Editing a minibinder against a TIR domain-containing protein

The target was a TIR domain-containing protein from asterids.

Target sequence, possibly one domain of the full protein: MSVIVFSEDYASSTACLFEVQTILEHCKKSDHFILPVFYDVDPGRVKEQARDLEKKDSSEKTKGRSAALKEVASMAGMVLQNQADG

Starting minibinder: NNVKLYFGPNIQKKKKKIKKQNKKGLKKVLKKIKKSNLSPKAKQVLKVIIDILAVLPIKDRKIAAKALLKQMGKRAGLSPKEVEKIAKYLEDFQ

Predicted complex (target, then binder):
Amino acid sequence: MSVIVFSEDYASSTACLFEVQTILEHCKKSDHFILPVFYDVDPGRVKEQARDLEKKDSSEKTKGRSAALKEVASMAGMVLQNQADG
Amino acid sequence: NNVKLYFGPNIQKKKKKIKKQNKKGLKKVLKKIKKSNLSPKAKQVLKVIIDILAVLPIKDRKIAAKALLKQMGKRAGLSPKEVEKIAKYLEDFQ
Repeated sequence: MSVIVFSEDYASSTACLFEVQTILEHCKKSDHFILPVFYDVDPGRVKEQARDLEKKDSSEKTKGRSAALKEVASMAGMVLQNQADG
Repeated sequence: NNVKLYFGPNIQKKKKKIKKQNKKGLKKVLKKIKKSNLSPKAKQVLKVIIDILAVLPIKDRKIAAKALLKQMGKRAGLSPKEVEKIAKYLEDFQ
């Protein structure tokens, strides 16, 4: 089981993007579970950041990282703190 | 069947600062986990939850601990008794 803590700056780190892509590839090759945890962000915000990456850089490398980020952000997970309305 | 934890850069920096400031308290909690009769999987789940809570503001830890334990306990296949034991350890961490 991999617990990935997303934050506002997660998608800004090339190392983190490579890491999430690697974890997702491992998950597809084995019975490996990913639990996304959204810290001060929500899944929609993470997916928006992934789309913005592709708009800024259309390289195949960036497309792969954006796709991985969207896929993990779509998994069942949990949102932590800053839910003032909730 | 390991439980692994991944953080972004700013959270990793925050964890280093909190670990430096709370080294004694974290060692005490980790010592209690080692001495517990929890299964190896339950110990891994508890340790990961503590690592996440350590980077959260204290006000948010109680809610986050409950949510993390529910999700991770379910996926790890922990018994209700093990989940209850972990919940008690997490109350002491706060």

Nothing here was measured at the bench; every structure and outcome is a computed prediction.

The first round tried Leu68→Phe on the starting design, which served as the initial template, meaning the best design so far. Leu68, in the binder's fourth helix, rested against the target's Met78. Judged against the template, the variant's predicted hold on the target was looser, and the replacement was dropped. No reliable bound arrangement emerged, so there were no new contacts to interpret. A rigid aromatic ring may simply have been too bulky for the space that leucine filled.

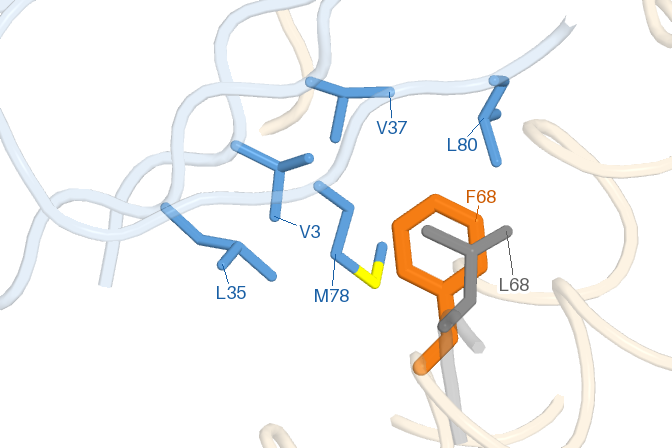
Leu68→Phe, with the old side chain in gray, the new one in orange, and target residues including Leu35, Val37 and Met78 in blue. Here and below, any dashes link polar atoms that lie close in one sampled model; the description keeps to bonds found in a majority of the models.

Round two made the replacement Asp60→Lys in the same helix, where the aspartate only grazed the target's Gln81. Against the template, this variant won on predicted affinity, and Lys60 was carried forward. The lysine lay along Gln81 and Asn82 of the target and hydrogen bonded to the backbone of Gln81. Elsewhere, the binder's Pro9 gained contact with the target's Asp9. Longer reach, a hydrogen bond donor and the removal of a negative charge could each have helped.

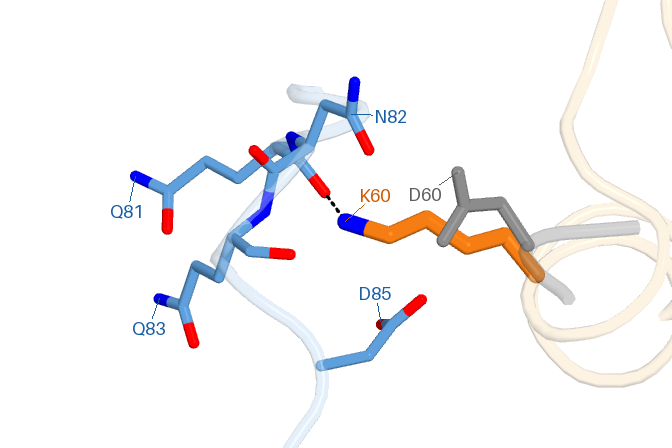
Asp60→Lys beside the target's Gln81, Asn82, Gln83 and Asp85.

In round three, Arg75→Met changed a fourth-helix residue that leaned on the target's Phe33. The binder carrying it was predicted to match the template in binding, so arginine stayed. Methionine touched the target's Met1 and Leu35 as well as Phe33, while a contact between the binder's Ala67 and the target's Met78 disappeared. The gain and the loss may have cancelled out.

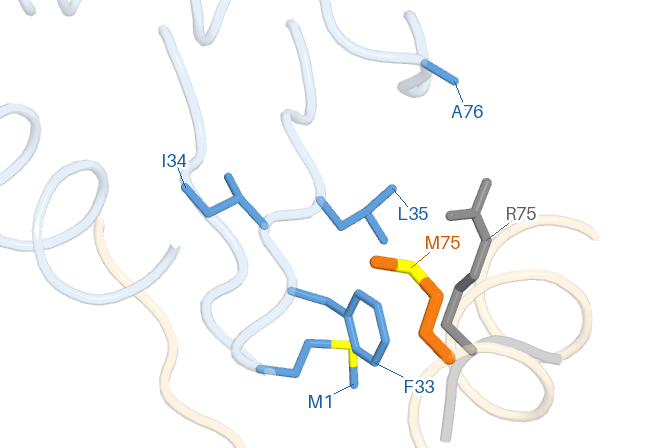
Arg75→Met with the target's Met1, Phe33 and Leu35.

Round four moved to the binder's strand with Lys4→Leu. Lys4 formed backbone-to-backbone hydrogen bonds with the target's Met1 and Val3, as neighboring strands do in a sheet. The modelled hold was neither firmer nor looser than the template's, and the replacement was not kept. Leucine made the same bonds, which made sense for a pairing that used only main-chain atoms.

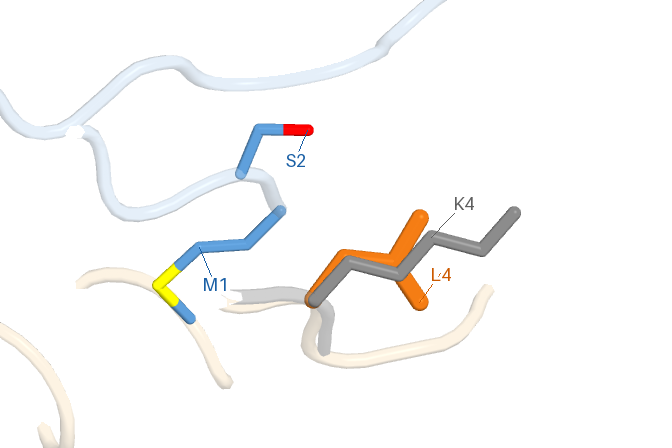
Lys4→Leu next to the target's Met1 and Ser2.

Round five tried Val3→Ile one step back along the binder's strand, where the valine sat against the target's Met1. The variant tied with the template on computed affinity, and valine remained. Isoleucine touched the same methionine, and its extra carbon apparently found nothing useful to do.

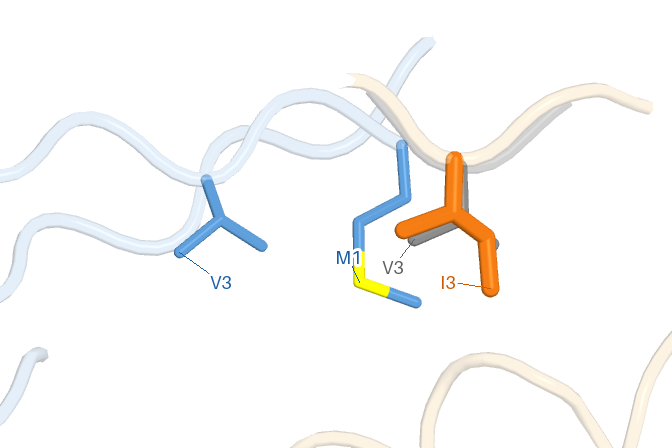
The binder's Val3→Ile with the target's Met1 and Val3.

Round six tested Lys60→Gln, replacing the lysine that touched the target's Gln81 and Asn82 and bonded to the Gln81 backbone. This binder was expected to bind about as well as the template, which kept its lysine. Glutamine stayed against the target's Asn82 and hydrogen bonded to the backbones of Gln81, Asn82 and Gln83. Since a neutral amide did as well as lysine, a positive charge did not seem necessary here.

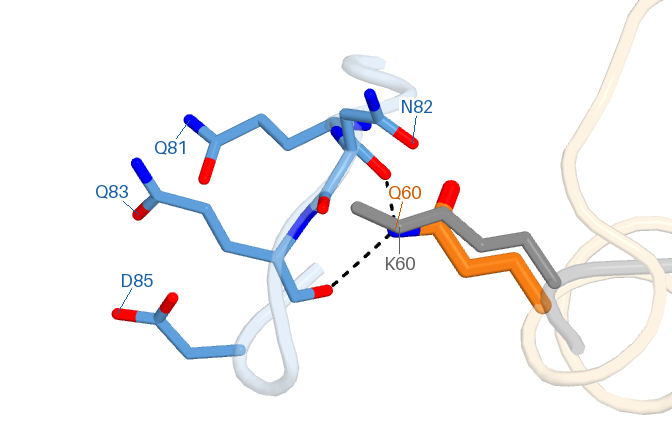
Lys60→Gln alongside the target's Gln81, Asn82 and Gln83.

In round seven, Ala76→Ile enlarged a fourth-helix residue that only brushed the target's Met1. The predicted grip was no tighter or weaker than the template's, so alanine stayed. Isoleucine did make fuller contact with that methionine. Residues at the end of a chain are often mobile, which may be why covering this one earned nothing.

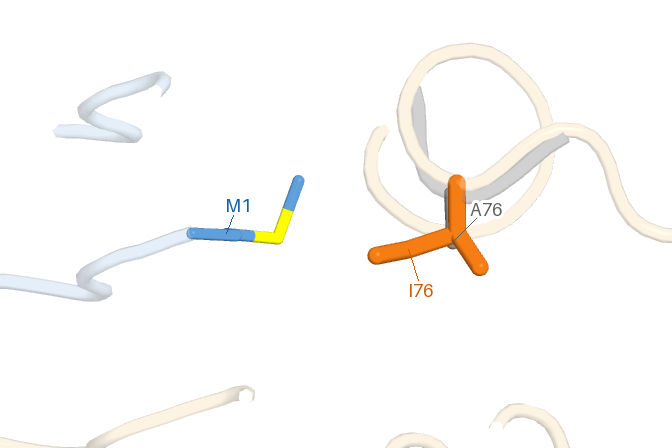
Ala76→Ile near the target's Met1.

Round eight tried Arg75→Lys, swapping the arginine on the target's Phe33 for another positive side chain. The result was a tie with the template on predicted affinity, and arginine was retained. Lysine reached both Phe33 and Met1 of the target. Arginine, methionine and lysine all have a long, flexible stem that can lie against an aromatic ring, and that probably mattered more than the group at the tip.

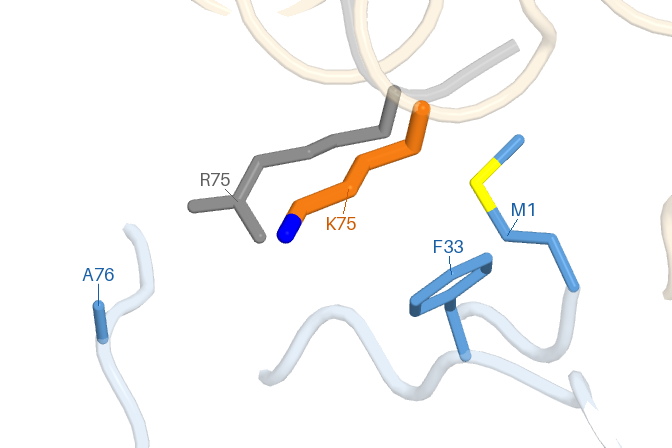
Arg75→Lys with the target's Met1, Phe33 and Ala76.

Round nine made the replacement Phe7→Asn in the loop after the binder's strand, where the ring covered the target's Val5. In the model this binder equalled the template in binding, and it was not adopted. Asparagine only skimmed the target's Val5 and Cys16, and the binder's Asn10 lost its packing and a hydrogen bond with the target's Asp9. However, the target's Val5 gained a backbone hydrogen bond with the binder's Gly8 and contact with its Ile11, while the binder's Pro9 met the target's Tyr10. The neighbors seemed to compensate for the missing ring.

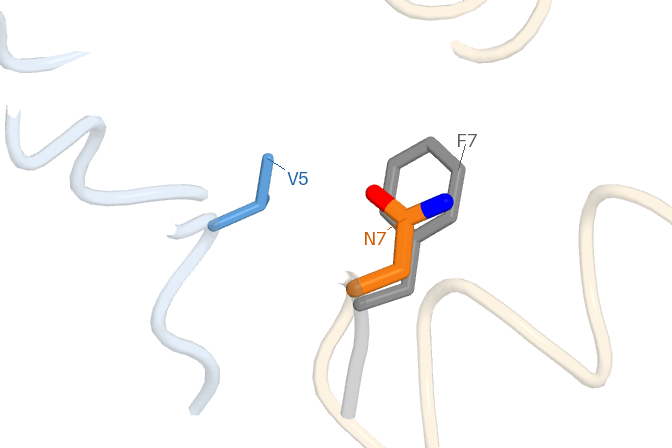
Phe7→Asn beside the target's Val5.

Round ten tested Ile11→Lys in the binder's first helix, where isoleucine nestled against the target's Ser7 and Tyr39. Compared with the template, the variant's computed hold was far looser, and it was discarded. The binder could no longer be placed on the target with any certainty. A likely explanation was that a charged group had entered a sheltered spot, where it would give up water without finding a partner.

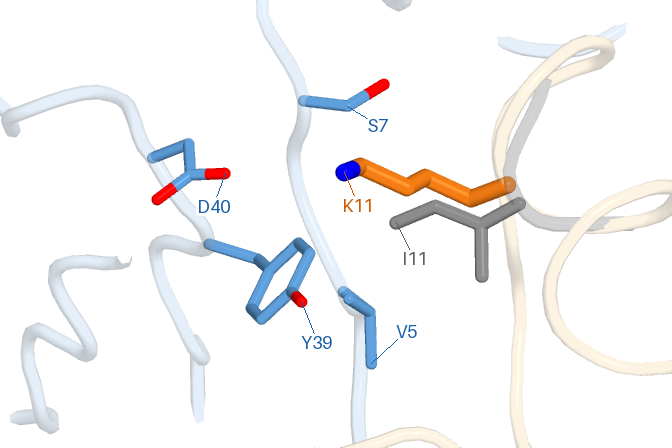
Ile11→Lys with the target's Val5, Ser7, Tyr39 and Asp40.

In round eleven, Met72→Trp changed a fourth-helix residue that lay across the target's Met1 and Val3. Against the template, this variant lost heavily on predicted affinity, so methionine stayed. The prediction gave no trustworthy complex to inspect. Methionine is slim and can bend to fit, whereas tryptophan's broad double ring may have pushed the helix away from the target's strand.

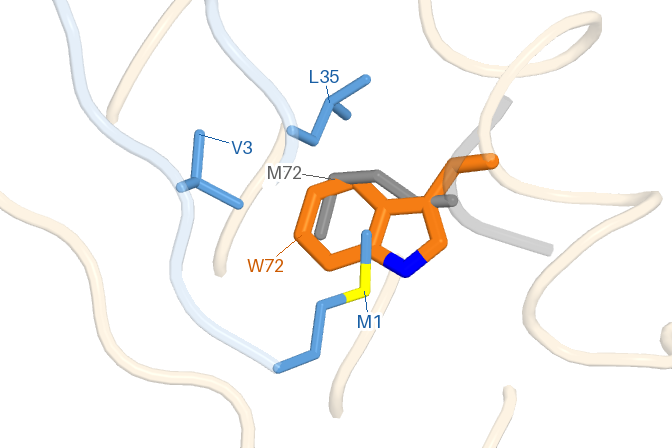
Met72→Trp with the target's Met1, Val3 and Leu35.

Round twelve tried Leu56→Glu in the loop before the binder's fourth helix. The leucine touched both Tyr39 and Leu80 of the target. The binder carrying glutamate was predicted to underperform the template in binding by a wide margin and was set aside. Glutamate still met Tyr39 but no longer reached Leu80. This largely nonpolar patch probably offered a carboxylate little in return for the hydrophobic contact given up.

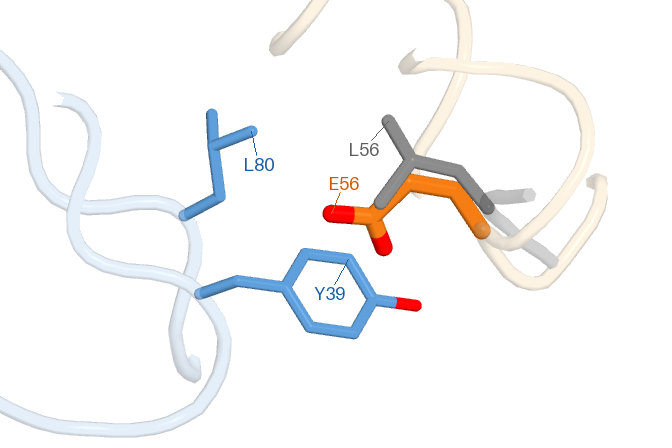
Leu56→Glu beside the target's Tyr39 and Leu80.

Round thirteen made the replacement Lys59→Phe early in the fourth helix, where lysine had only a glancing contact with the target's Asp85. The expected hold was about as firm as the template's, and lysine remained. Phenylalanine made an equally faint contact with the target's Asn82. The position appeared too peripheral for either side chain to contribute much.

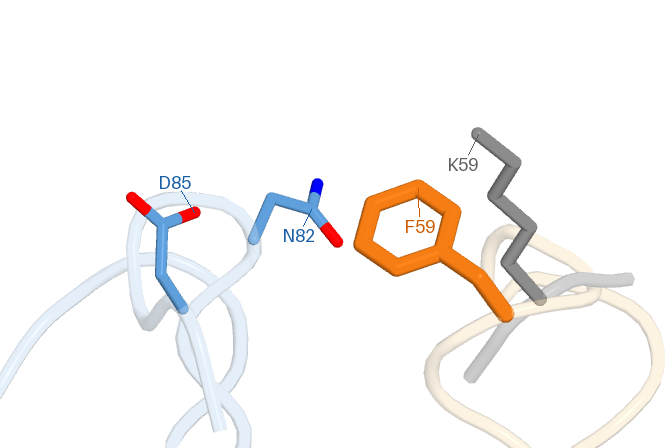
Lys59→Phe near the target's Asn82 and Asp85.

In round fourteen, Ala67→Tyr put a large ring on the fourth helix where alanine touched the target's Met78. The variant drew level with the template on modelled affinity and was not carried forward. Tyrosine lay over the target's Gly77 and Met78 and hydrogen bonded to the Gly77 backbone. The binder's Ile11 also picked up the target's Val5, and its Ala64 picked up Met78. There was evidently room for the ring, but the added contacts did not explain the flat result.

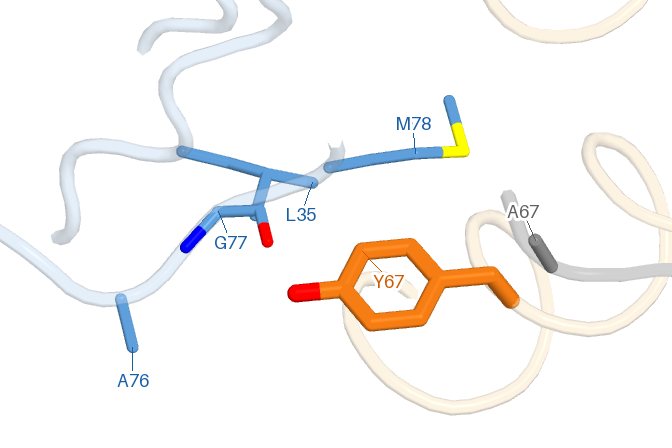
Ala67→Tyr with the target's Leu35, Ala76, Gly77 and Met78.

Round fifteen tested Lys60→Glu, removing the lysine that lay along the target's Gln81 and Asn82 and bonded to the former's backbone. This binder fell short of the template in predicted binding, so lysine stayed. Glutamate made only slight contact with the target's Gln81 and Gln83, and the binder's Pro9 lost touch with the target's Asp9. Both acids had now fared worse than lysine, while glutamine, nearly the same shape as glutamate, had kept pace. Length alone was therefore an unlikely explanation. A carboxylate cannot donate a hydrogen bond to a backbone carbonyl, and it may also have been repelled by the target's nearby Asp85.

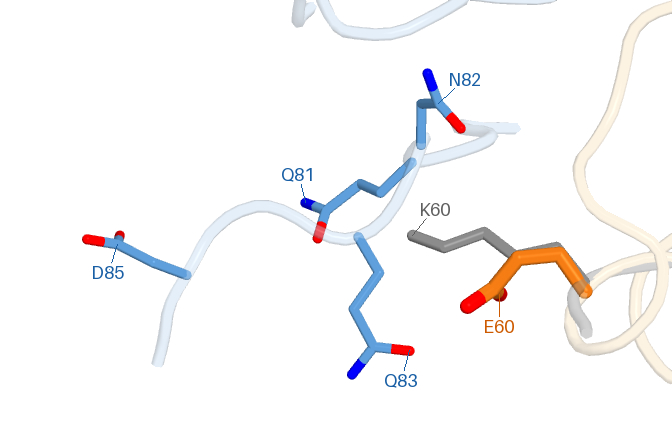
Lys60→Glu beside the target's Gln81, Asn82, Gln83 and Asp85.

Round sixteen tried Ile11→Leu at the first-helix position facing the target's Ser7 and Tyr39. Judged against the template, the variant's predicted hold was far firmer, and it became the new template, carrying both Leu11 and Lys60. Leucine touched the same target residues, so the contacts alone did not account for the gain. The two side chains are equal in size but branch at different points. Leucine may have fitted the surface more comfortably, and its greater preference for helices may have steadied this part of the binder. Lysine also favors helices, so being nonpolar presumably mattered too.

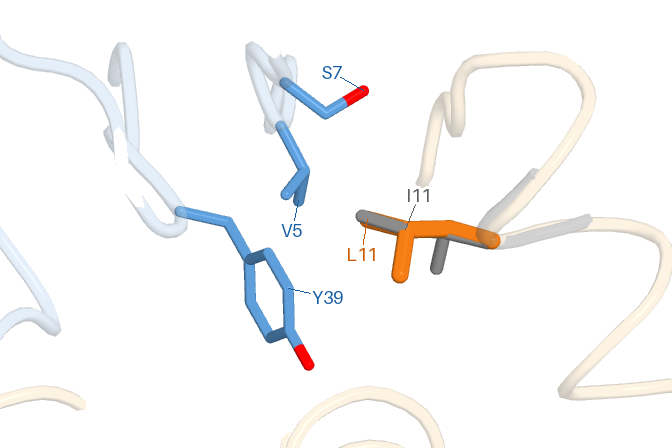
Ile11→Leu with the target's Val5, Ser7 and Tyr39.

In round seventeen, Leu5→Val shortened a residue in the binder's strand that rested on the target's Val3. The variant tied with the updated template on predicted affinity, and leucine was kept. Valine preserved that contact, although the binder's Tyr6 lost its contact with the target's Ile4. Valine's liking for strands may have offset its smaller size.

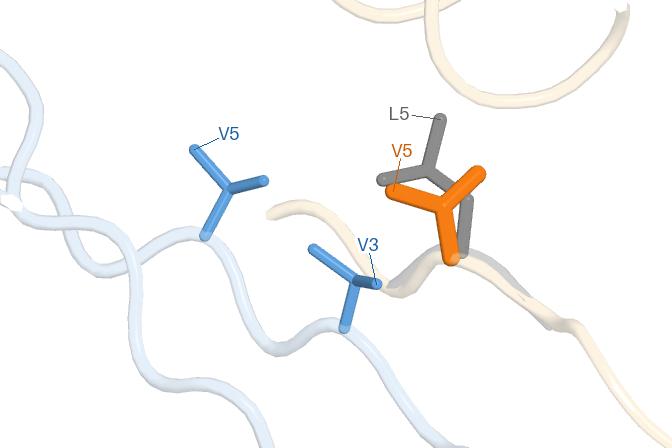
The binder's Leu5→Val with the target's Val3 and Val5.

Round eighteen made the replacement Lys4→Ser at the strand position whose backbone paired with the target's Met1 and Val3. This binder was computed to match the template in binding, and the template stood. Serine kept the backbone bonds intact. With charged, hydrophobic and small polar residues all performing alike, the side chain here seemed to matter little.

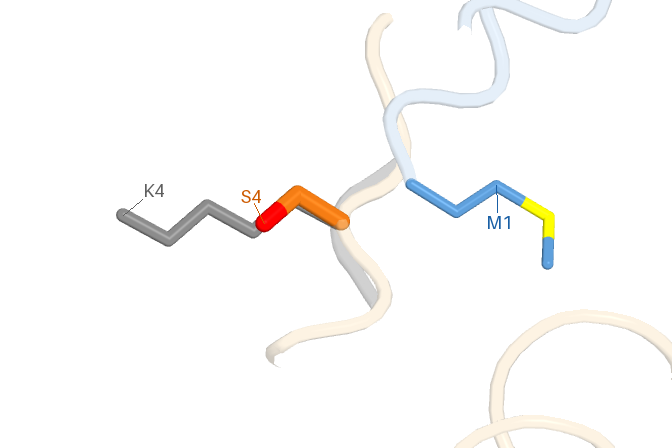
Lys4→Ser next to the target's Met1.

The best design overall came from round sixteen and carried Ile11→Leu + Asp60→Lys. It was predicted to bind far better than the starting design, and its interface was modelled with confidence.

Final sequence: NNVKLYFGPNLQKKKKKIKKQNKKGLKKVLKKIKKSNLSPKAKQVLKVIIDILAVLPIKKRKIAAKALLKQMGKRAGLSPKEVEKIAKYLEDFQ

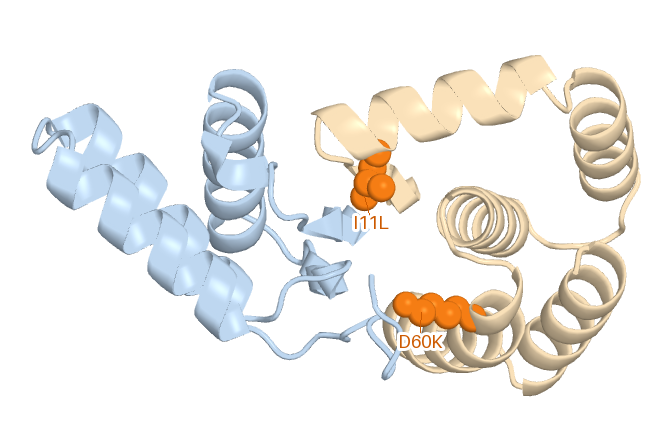
The whole final complex, with the target in pale blue, the binder in pale orange, and the side chains of Ile11→Leu + Asp60→Lys as orange spheres.

Taken together, the predictions favored a binder that paired a strand with the target's first strand. The binder's Asn2, Lys4 and Tyr6 supplied backbone hydrogen bonds along the target's Met1, Val3 and Val5. Tyr6 also reached the target's Glu19 and Ile23, and the binder's Asn10 bonded to the target's Asp9. In the final model, the binder's Val48 and Ile52 covered the target's Val3 and Val5, and the backbone of its Val55 bonded to the target's Tyr39. Of these binder positions only 4 was varied, so the case for the others rested on structure alone.

Around that strand, the predictions favored nonpolar side chains of a particular size and shape: leucine at binder position 11 against the target's Ser7 and Tyr39, leucine at 56 against Tyr39 and Leu80, leucine at 68 against Met78, and methionine at 72 against Met1 and Val3. At binder position 60 they preferred a long hydrogen bond donor, lysine or glutamine, although Lys60 was not among the final model's main contacts. Position 75 accepted each long, flexible side chain tried against the target's Phe33, and binder positions 3, 4, 5, 7, 59, 67 and 76 tolerated their replacements without benefit, even when contacts were added. What the predictions argued against was a charged residue at 11 or 56, a bulky aromatic ring at 68 or 72, and an acid at 60.